# A minibinder against a TIGR04076 family protein

Target sequence: MYLLVKVVEIKGHCPVYKVGDSFRLEDGFRLVADIPLCMHALAALLPFYNALRFCEPKQLGLAEKDNPASAYVQCPDSVSRTDGGTVIFEISKVEKP

Starting binder: GFFNDKDFYEFADEVIDDMKELIREYRKKGDKKKAKRLKKLLKLLIKLVKKARKSKDNYYLKMYIADAIGEYFYYFKANQ

Backbone model:
Amino acid sequence: MYLLVKVVEIKGHCPVYKVGDSFRLEDGFRLVADIPLCMHALAALLPFYNALRFCEPKQLGLAEKDNPASAYVQCPDSVSRTDGGTVIFEISKVEKP
Amino acid sequence: GFFNDKDFYEFADEVIDDMKELIREYRKKGDKKKAKRLKKLLKLLIKLVKKARKSKDNYYLKMYIADAIGEYFYYFKANQ
């Protein structure tokens, strides 16, 4: 099992991410990415990753009604400095093949 | 942003109660080190939840609460 992090929405402009970008958090300690990552976005995501490995998105208040298996997290920082570039990440559990 | 604060705080309260129960178990077994470490995390979590409930602009507090919950499960509940 690993966590798949996907960029699902960008409000405004982001110099790092595009919608559809993804990366993985594996084994509770390993980040796997084929793209550059924004450090501010990473800082917003990392507090949730262990909780999301063990808890349901709904338990953490991060689920939408019609997608209970996915958590949604936004970048709360420096995005406002860059004229409202807000990135929304979808985080879901994926079983390894 | 959290979509459902009610679910979040209800779960945090459940985790707090679970932590209290596990501390009692560690003390009964004589595992003073784990009991002390878990008590420290419990005190932090209670403080964060109390502060977060009092504030409307509490996104960073919720981040710290989620991190503390994850730490609890990682170190005390789940086999790794």
């Amino acid at each position: 099992m690993y966590l798949l992090v996907k960029v699902v929405e960008i409000k405004g402009h982001c110099p790092v991410y595009k919608v559809g970008d993804s990366f993985r958090l594996e084994d509770g300690f390993r980040l796997v990415a084929d793209i550059p990552l924004c450090m501010h976005a990473l800082a917003a995501l990392l507090p949730f990753y262990n909780a999301l490995r063990f808890c349901e998105p709904k338990q953490l208040g991060l689920a939408e009604k019609d997608n209970p298996a996915s958590a949604y997290v936004q970048c709360p920082d420096s995005v406002s400095r860059t004229d409202g570039g807000t990135v929304i990440f979808e985080i879901s559990k994926v079983e390894k093949p | 942003g959290f979509f459902n604060d009610k679910d979040f705080y209800e779960f945090a309260d459940e985790v707090i109660d679970d932590m209290k129960e596990l501390i009692r178990e560690y003390r009964k077994k004589g595992d003073k080190k784990k009991a002390k470490r878990l008590k420290k995390l419990l005190k932090l979590l209670i403080k964060l939840v109390k502060k977060a409930r009092k504030s409307k602009d509490n996104y960073y507090l919720k981040m710290y609460i989620a991190d503390a919950i994850g730490e609890y499960f990682y170190y005390f509940k789940a086999n790794q």

All structures and effects described here were predicted rather than measured, and real binding may differ.

## K to E at position 77

With K to E at position 77, predicted binding held about steady. Neither side chain, on the binder's third helix, kept a stable contact with the target, which may explain why reversing the charge mattered little. The starting binder remained the working design.

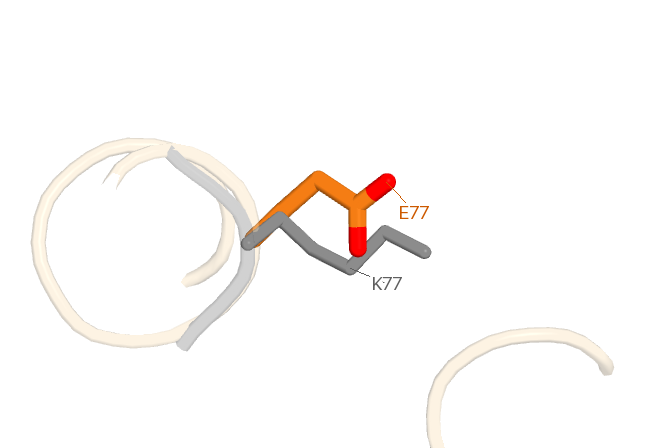
K to E at position 77, with the old side chain gray and the new orange; target residues, blue elsewhere, are too distant to appear. These views use one predicted model apiece and draw its polar contacts as dashes; the text goes by what most predictions agree on, which may be fewer bonds.

## F to L at position 8

According to the model, F to L at position 8 likely enhanced binding. Both residues rested against target L60 from the first helix, so the contacts did not explain the gain, though the smaller leucine may have fitted more comfortably. This mutant became the working design.

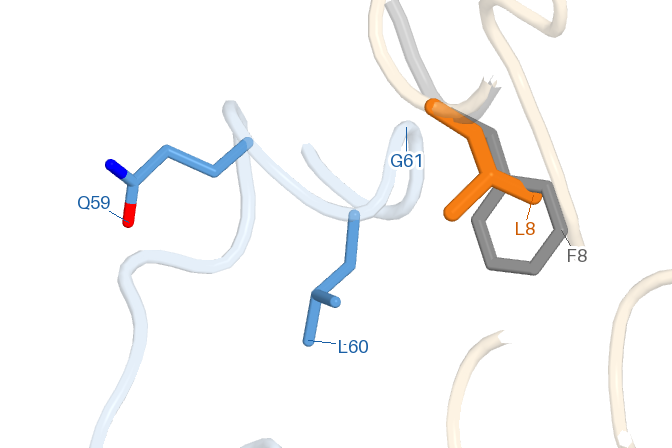
F to L at position 8, beside target Q59, L60 and G61.

## F to L at position 11

Changing F to L at position 11 greatly weakened predicted binding, and F11 was kept. Leucine met the same target residues from the first helix: C55, Q59 and L60. Binder D7 and L8 gained contacts with target Q59, while binder N4 lost its backbone hydrogen bond to target G61. The broad aromatic ring probably filled this site more completely.

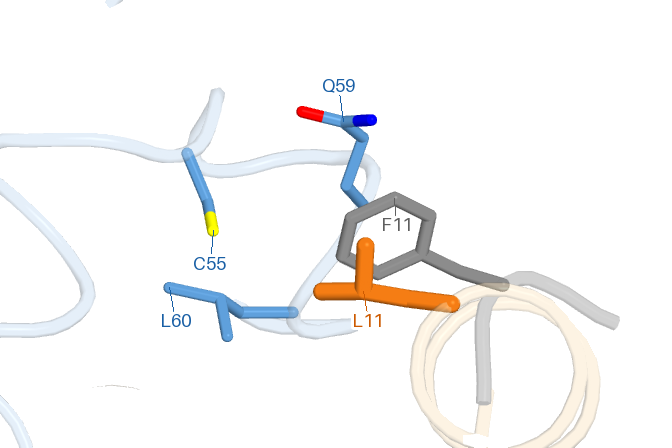
F to L at position 11, beside target C55, Q59 and L60.

## F to Y at position 11, F to Q at 73, Q to Y at 80

For these three mutations together, the computed verdict was strongly destabilizing for binding, and none was retained. Binder F11 and F73 had covered target F54, C55, Q59 and L60, whereas the terminal Q80 had no lasting partner. The mutant could not be placed reliably on the target. Adding polarity at two hydrophobic contacts was a plausible cause, but no single mutation could be blamed.

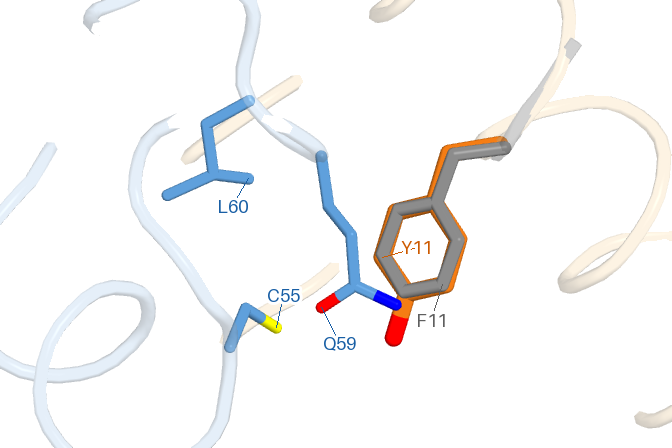
F to Y at position 11, beside target C55, Q59 and L60.

## L to N at position 22, F to L at 76, K to E at 77

The model suggested that this combination left affinity higher than before. Where K77 had made no regular contact, E77 formed a salt bridge with target R53 and leaned on target F54. Positions 22 and 76, on the first and third helices, had no steady target partners before or after. Binder F3 also traded target Y72 for F48.

Because K to E alone had been neutral, the changed surroundings may have helped the glutamate reach the arginine. All three mutations entered the working design.

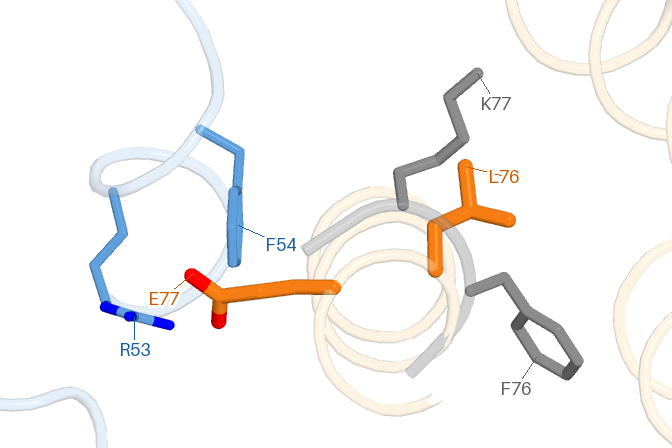
K to E at position 77 and F to L at 76, near target R53 and F54, with the old binder superimposed on the new pose.

## F to N at position 73

Against the working design, the mutant with F to N at position 73 ranked lower for predicted binding and was set aside. Phenylalanine had spanned target F54 and C55 from the third helix. The short, polar asparagine reached only F54, presumably burying less hydrophobic surface.

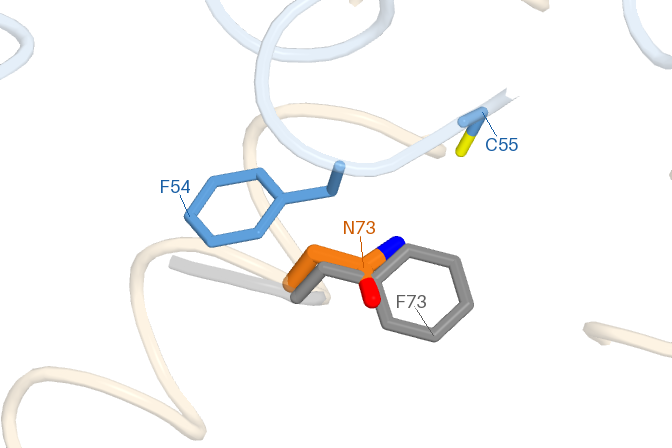
F to N at position 73, beside target F54 and C55.

## G to M at position 1, M to L at 63, F to I at 73

With these three mutations, predicted binding weakened sharply, and the working design stood. The backbone of binder G1 had hydrogen-bonded to target A63, while M63 had lain against target P47 and F48, and F73 against target F54 and C55. No dependable arrangement emerged for the mutant. All three replacements were hydrophobic, suggesting that shape also mattered, although their effects could not be separated.

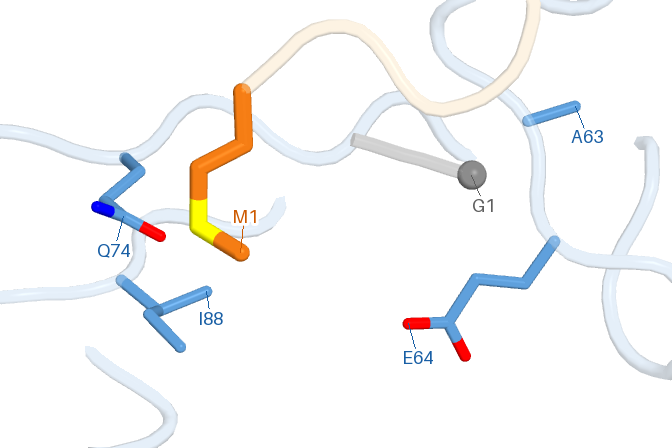
G to M at position 1, overlaid on the earlier pose near target A63, E64, Q74 and I88.

## G to F at position 1

By the model's account, G to F at position 1 likely had little effect on binding. The terminal residue exchanged a backbone hydrogen bond with target A63 for packing against target Q74 and I88, and the adjoining loop rearranged its contacts. Gains and losses may have cancelled. Glycine stayed.

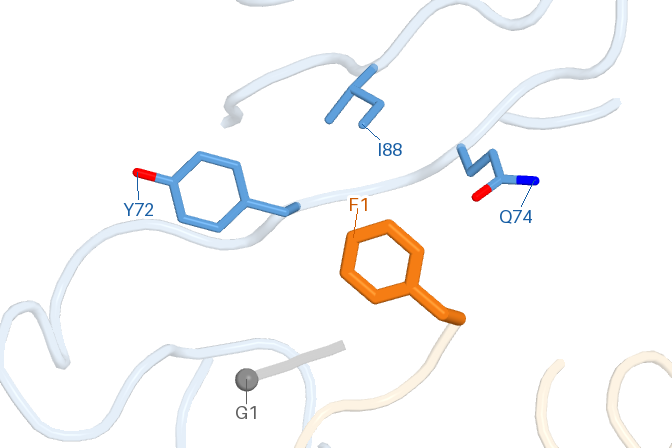
G to F at position 1, near target Y72, Q74 and I88, with the old binder superimposed on the new pose.

## D to T at position 67, Y to F at 74, E to T at 77

These third-helix mutations greatly weakened modelled binding and were discarded. T67 kept the aspartate's contact with target P47 and added a hydrogen bond to its backbone. Positions 74 and 77 still touched target F54, but the salt bridge to target R53 disappeared. That loss was a likely contributor, though this mutant did not isolate it.

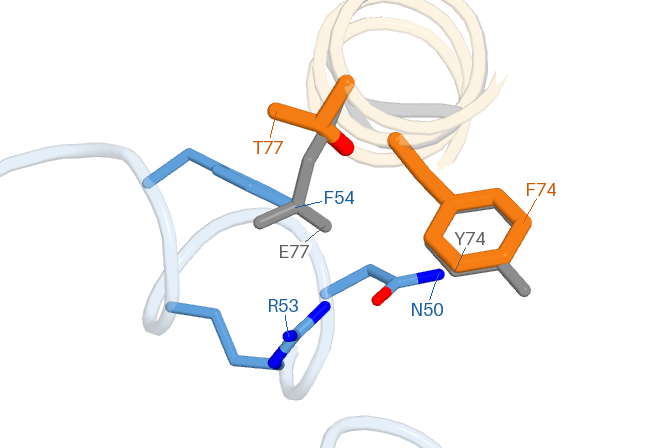
Y to F at position 74 and E to T at 77, beside target N50, R53 and F54.

## F to L at position 73

The model indicated that F to L at position 73 left affinity lower than before, so F73 remained. Like asparagine, leucine held on to target F54 but lost C55. Since polar and nonpolar replacements shared this defect, the ring's reach appeared to matter.

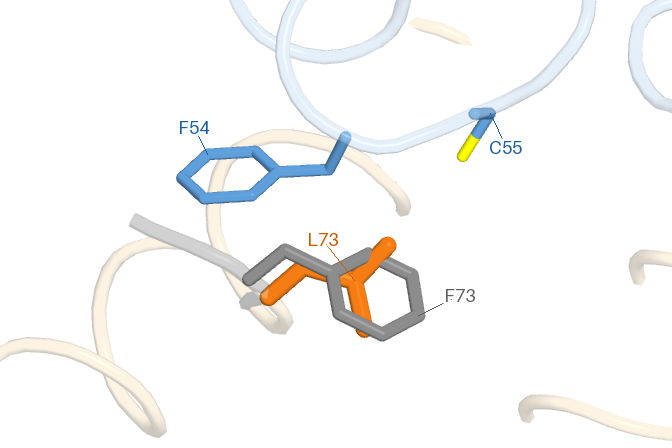
F to L at position 73, beside target F54 and C55.

## I to K at position 69

Compared with the working design, the mutant with I to K at position 69 ranked far lower for predicted binding and was dropped. Isoleucine, on the third helix, had only grazed target C55, yet with lysine the binder's placement became uncertain. So slight a contact did not explain the loss. A charge in a partly buried spot may have disturbed the fold or the interface.

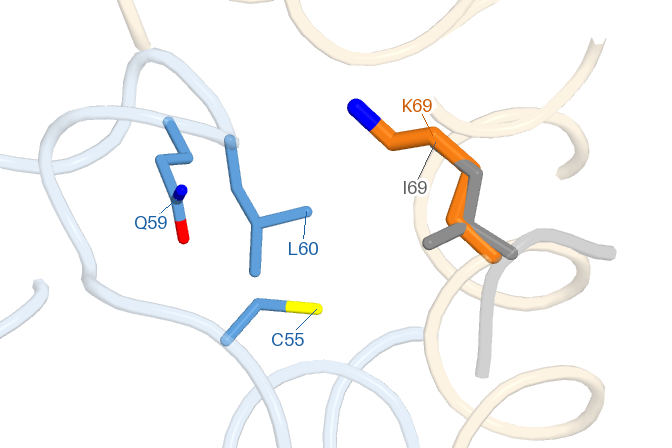
I to K at position 69, overlaid on the earlier pose near target C55, Q59 and L60.

## L to N at position 8

With L to N at position 8, expected binding fell steeply, and leucine was retained. Asparagine gave up the packing against target L60 and merely brushed Q59. Binder F3 also lost its backbone hydrogen bond to target G61, D7 its salt bridge to target K58, and Y74 its contact with target F54. A nonpolar residue here seemed to steady the wider interface.

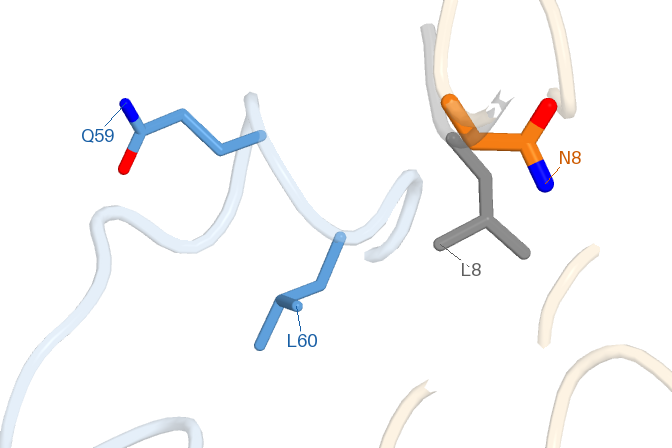
L to N at position 8, beside target Q59 and L60.

## E to L at position 77

From what the model showed, E to L at position 77 likely diminished binding severely. Leucine preserved the contact with target F54 but could not pair with target R53. This single mutation pointed to the salt bridge as the glutamate's main contribution, and E77 stayed.

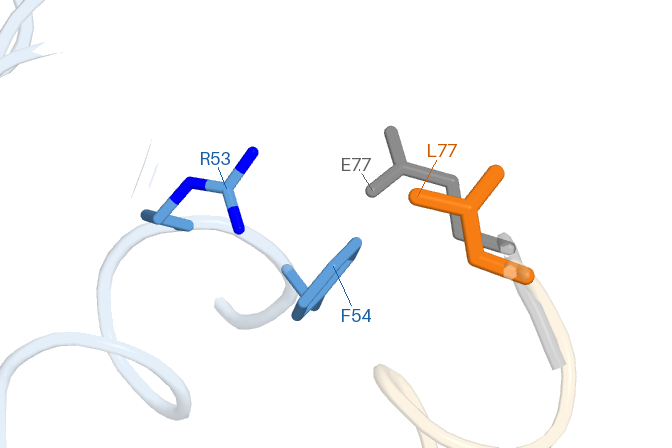
E to L at position 77, beside target R53 and F54.

## N to D at position 4

Changing N to D at position 4, in the binder's opening loop, weakened predicted binding and was not adopted. Aspartate kept the backbone hydrogen bond to target G61 but no longer nestled against it, and binder F2 replaced F3 on target F48. The added charge may have made close packing costly.

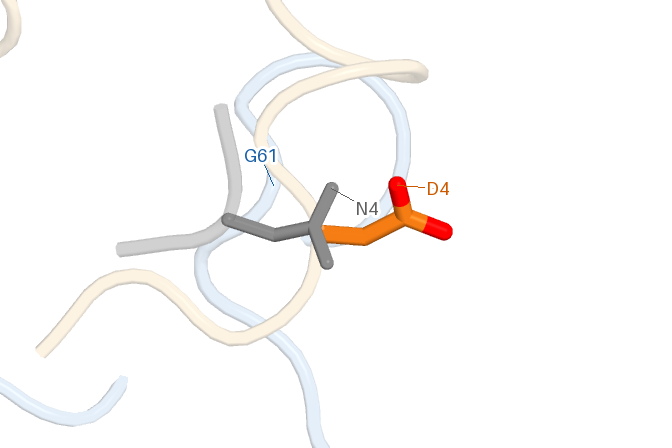
N to D at position 4, beside target G61.

## D to K at position 67

For D to K at position 67, the computed verdict was stabilizing for binding, and lysine joined the working design. Both residues touched target P47 from the third helix, so no new contact explained the gain. Lysine's longer hydrocarbon stem may have suited the proline ring, or its charge may have been more favorable.

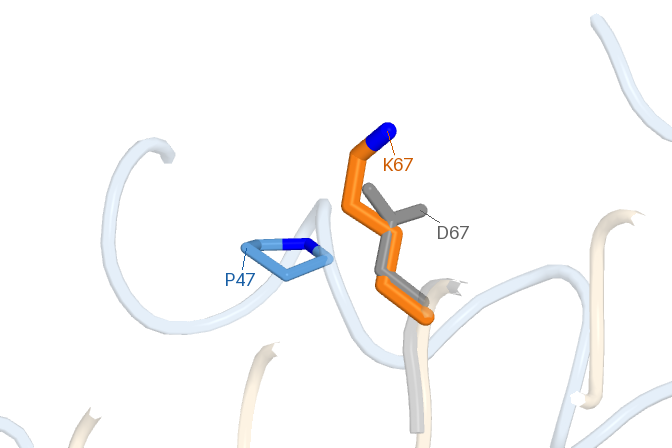
D to K at position 67, beside target P47.

## F to R at position 3, F to Y at 11, E to L at 71

The model suggested that these mutations left affinity far lower, and none was carried forward. R3 lost the phenylalanine's contact with target F48 but reached target A63 and formed a salt bridge with E64. Y11 kept the partners of F11, while L71 lost a faint contact with target N50. Binder Y74 also came away from target F54. The new charge pair apparently could not offset the combined disruption.

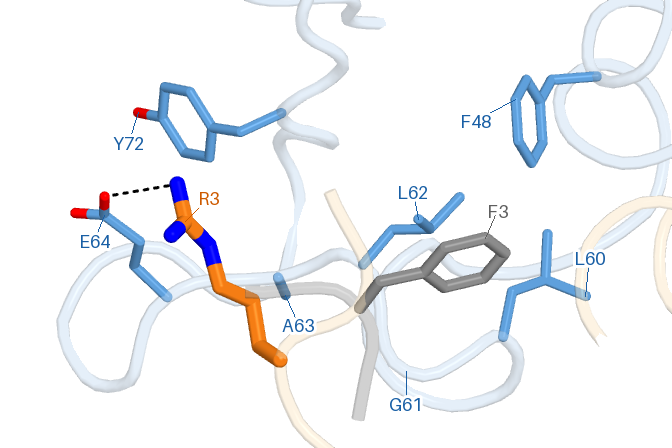
F to R at position 3, near target F48, G61, L62, A63 and E64.

## A to L at position 66

Set against the working design, the mutant with A to L at position 66 ranked far lower for predicted binding, and alanine was kept. From the third helix, alanine had touched only target F48, whereas leucine also reached L60 and L62. The extra contacts probably reflected crowding in a space suited to a methyl group.

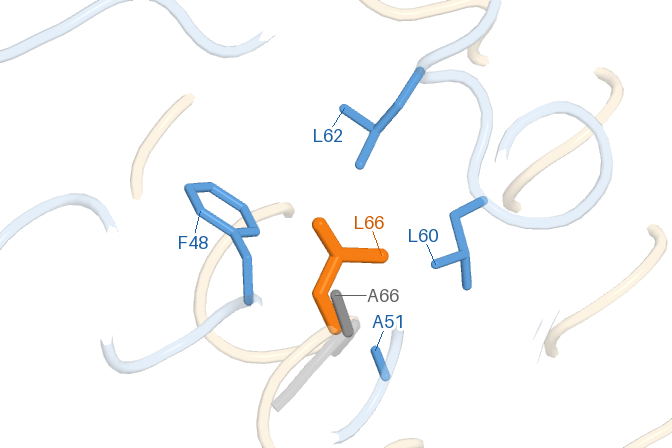
A to L at position 66, beside target F48, A51, L60 and L62.

## The final design and the target's preferences

The best design carried F to L at position 8, L to N at 22, D to K at 67, F to L at 76 and K to E at 77. It ranked far above the start for predicted binding, with a confidently modelled interface.

Final binder: GFFNDKDLYEFADEVIDDMKENIREYRKKGDKKKAKRLKKLLKLLIKLVKKARKSKDNYYLKMYIAKAIGEYFYYLEANQ

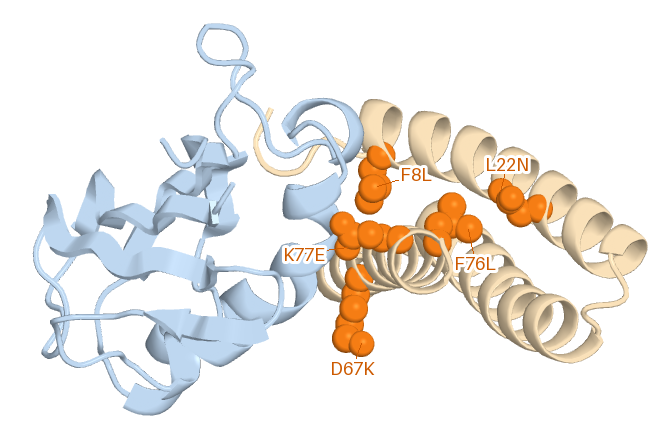
The final complex, with the target pale blue, the binder pale orange and the mutated side chains as orange spheres.

The predictions favored closely fitted hydrophobic cover for target F48, F54, C55 and L60. On the binder, that meant leucine at position 8, phenylalanine at 11 and 73, and a small alanine at 66. Binder F3, M63 and Y74 added packing, though none was varied alone. Among polar residues, the model preferred glutamate at 77 opposite target R53, lysine at 67 against target P47, and neutral asparagine at 4 beside target G61. Binder D7 supplied a further salt bridge, to target K58.

The predictions disfavored replacing the rings at 11 or 73 with smaller groups, adding bulk at 66, placing a polar residue at 8, introducing aspartate at 4 or lysine at 69, and removing the charge at 77 once it had paired with the target's arginine.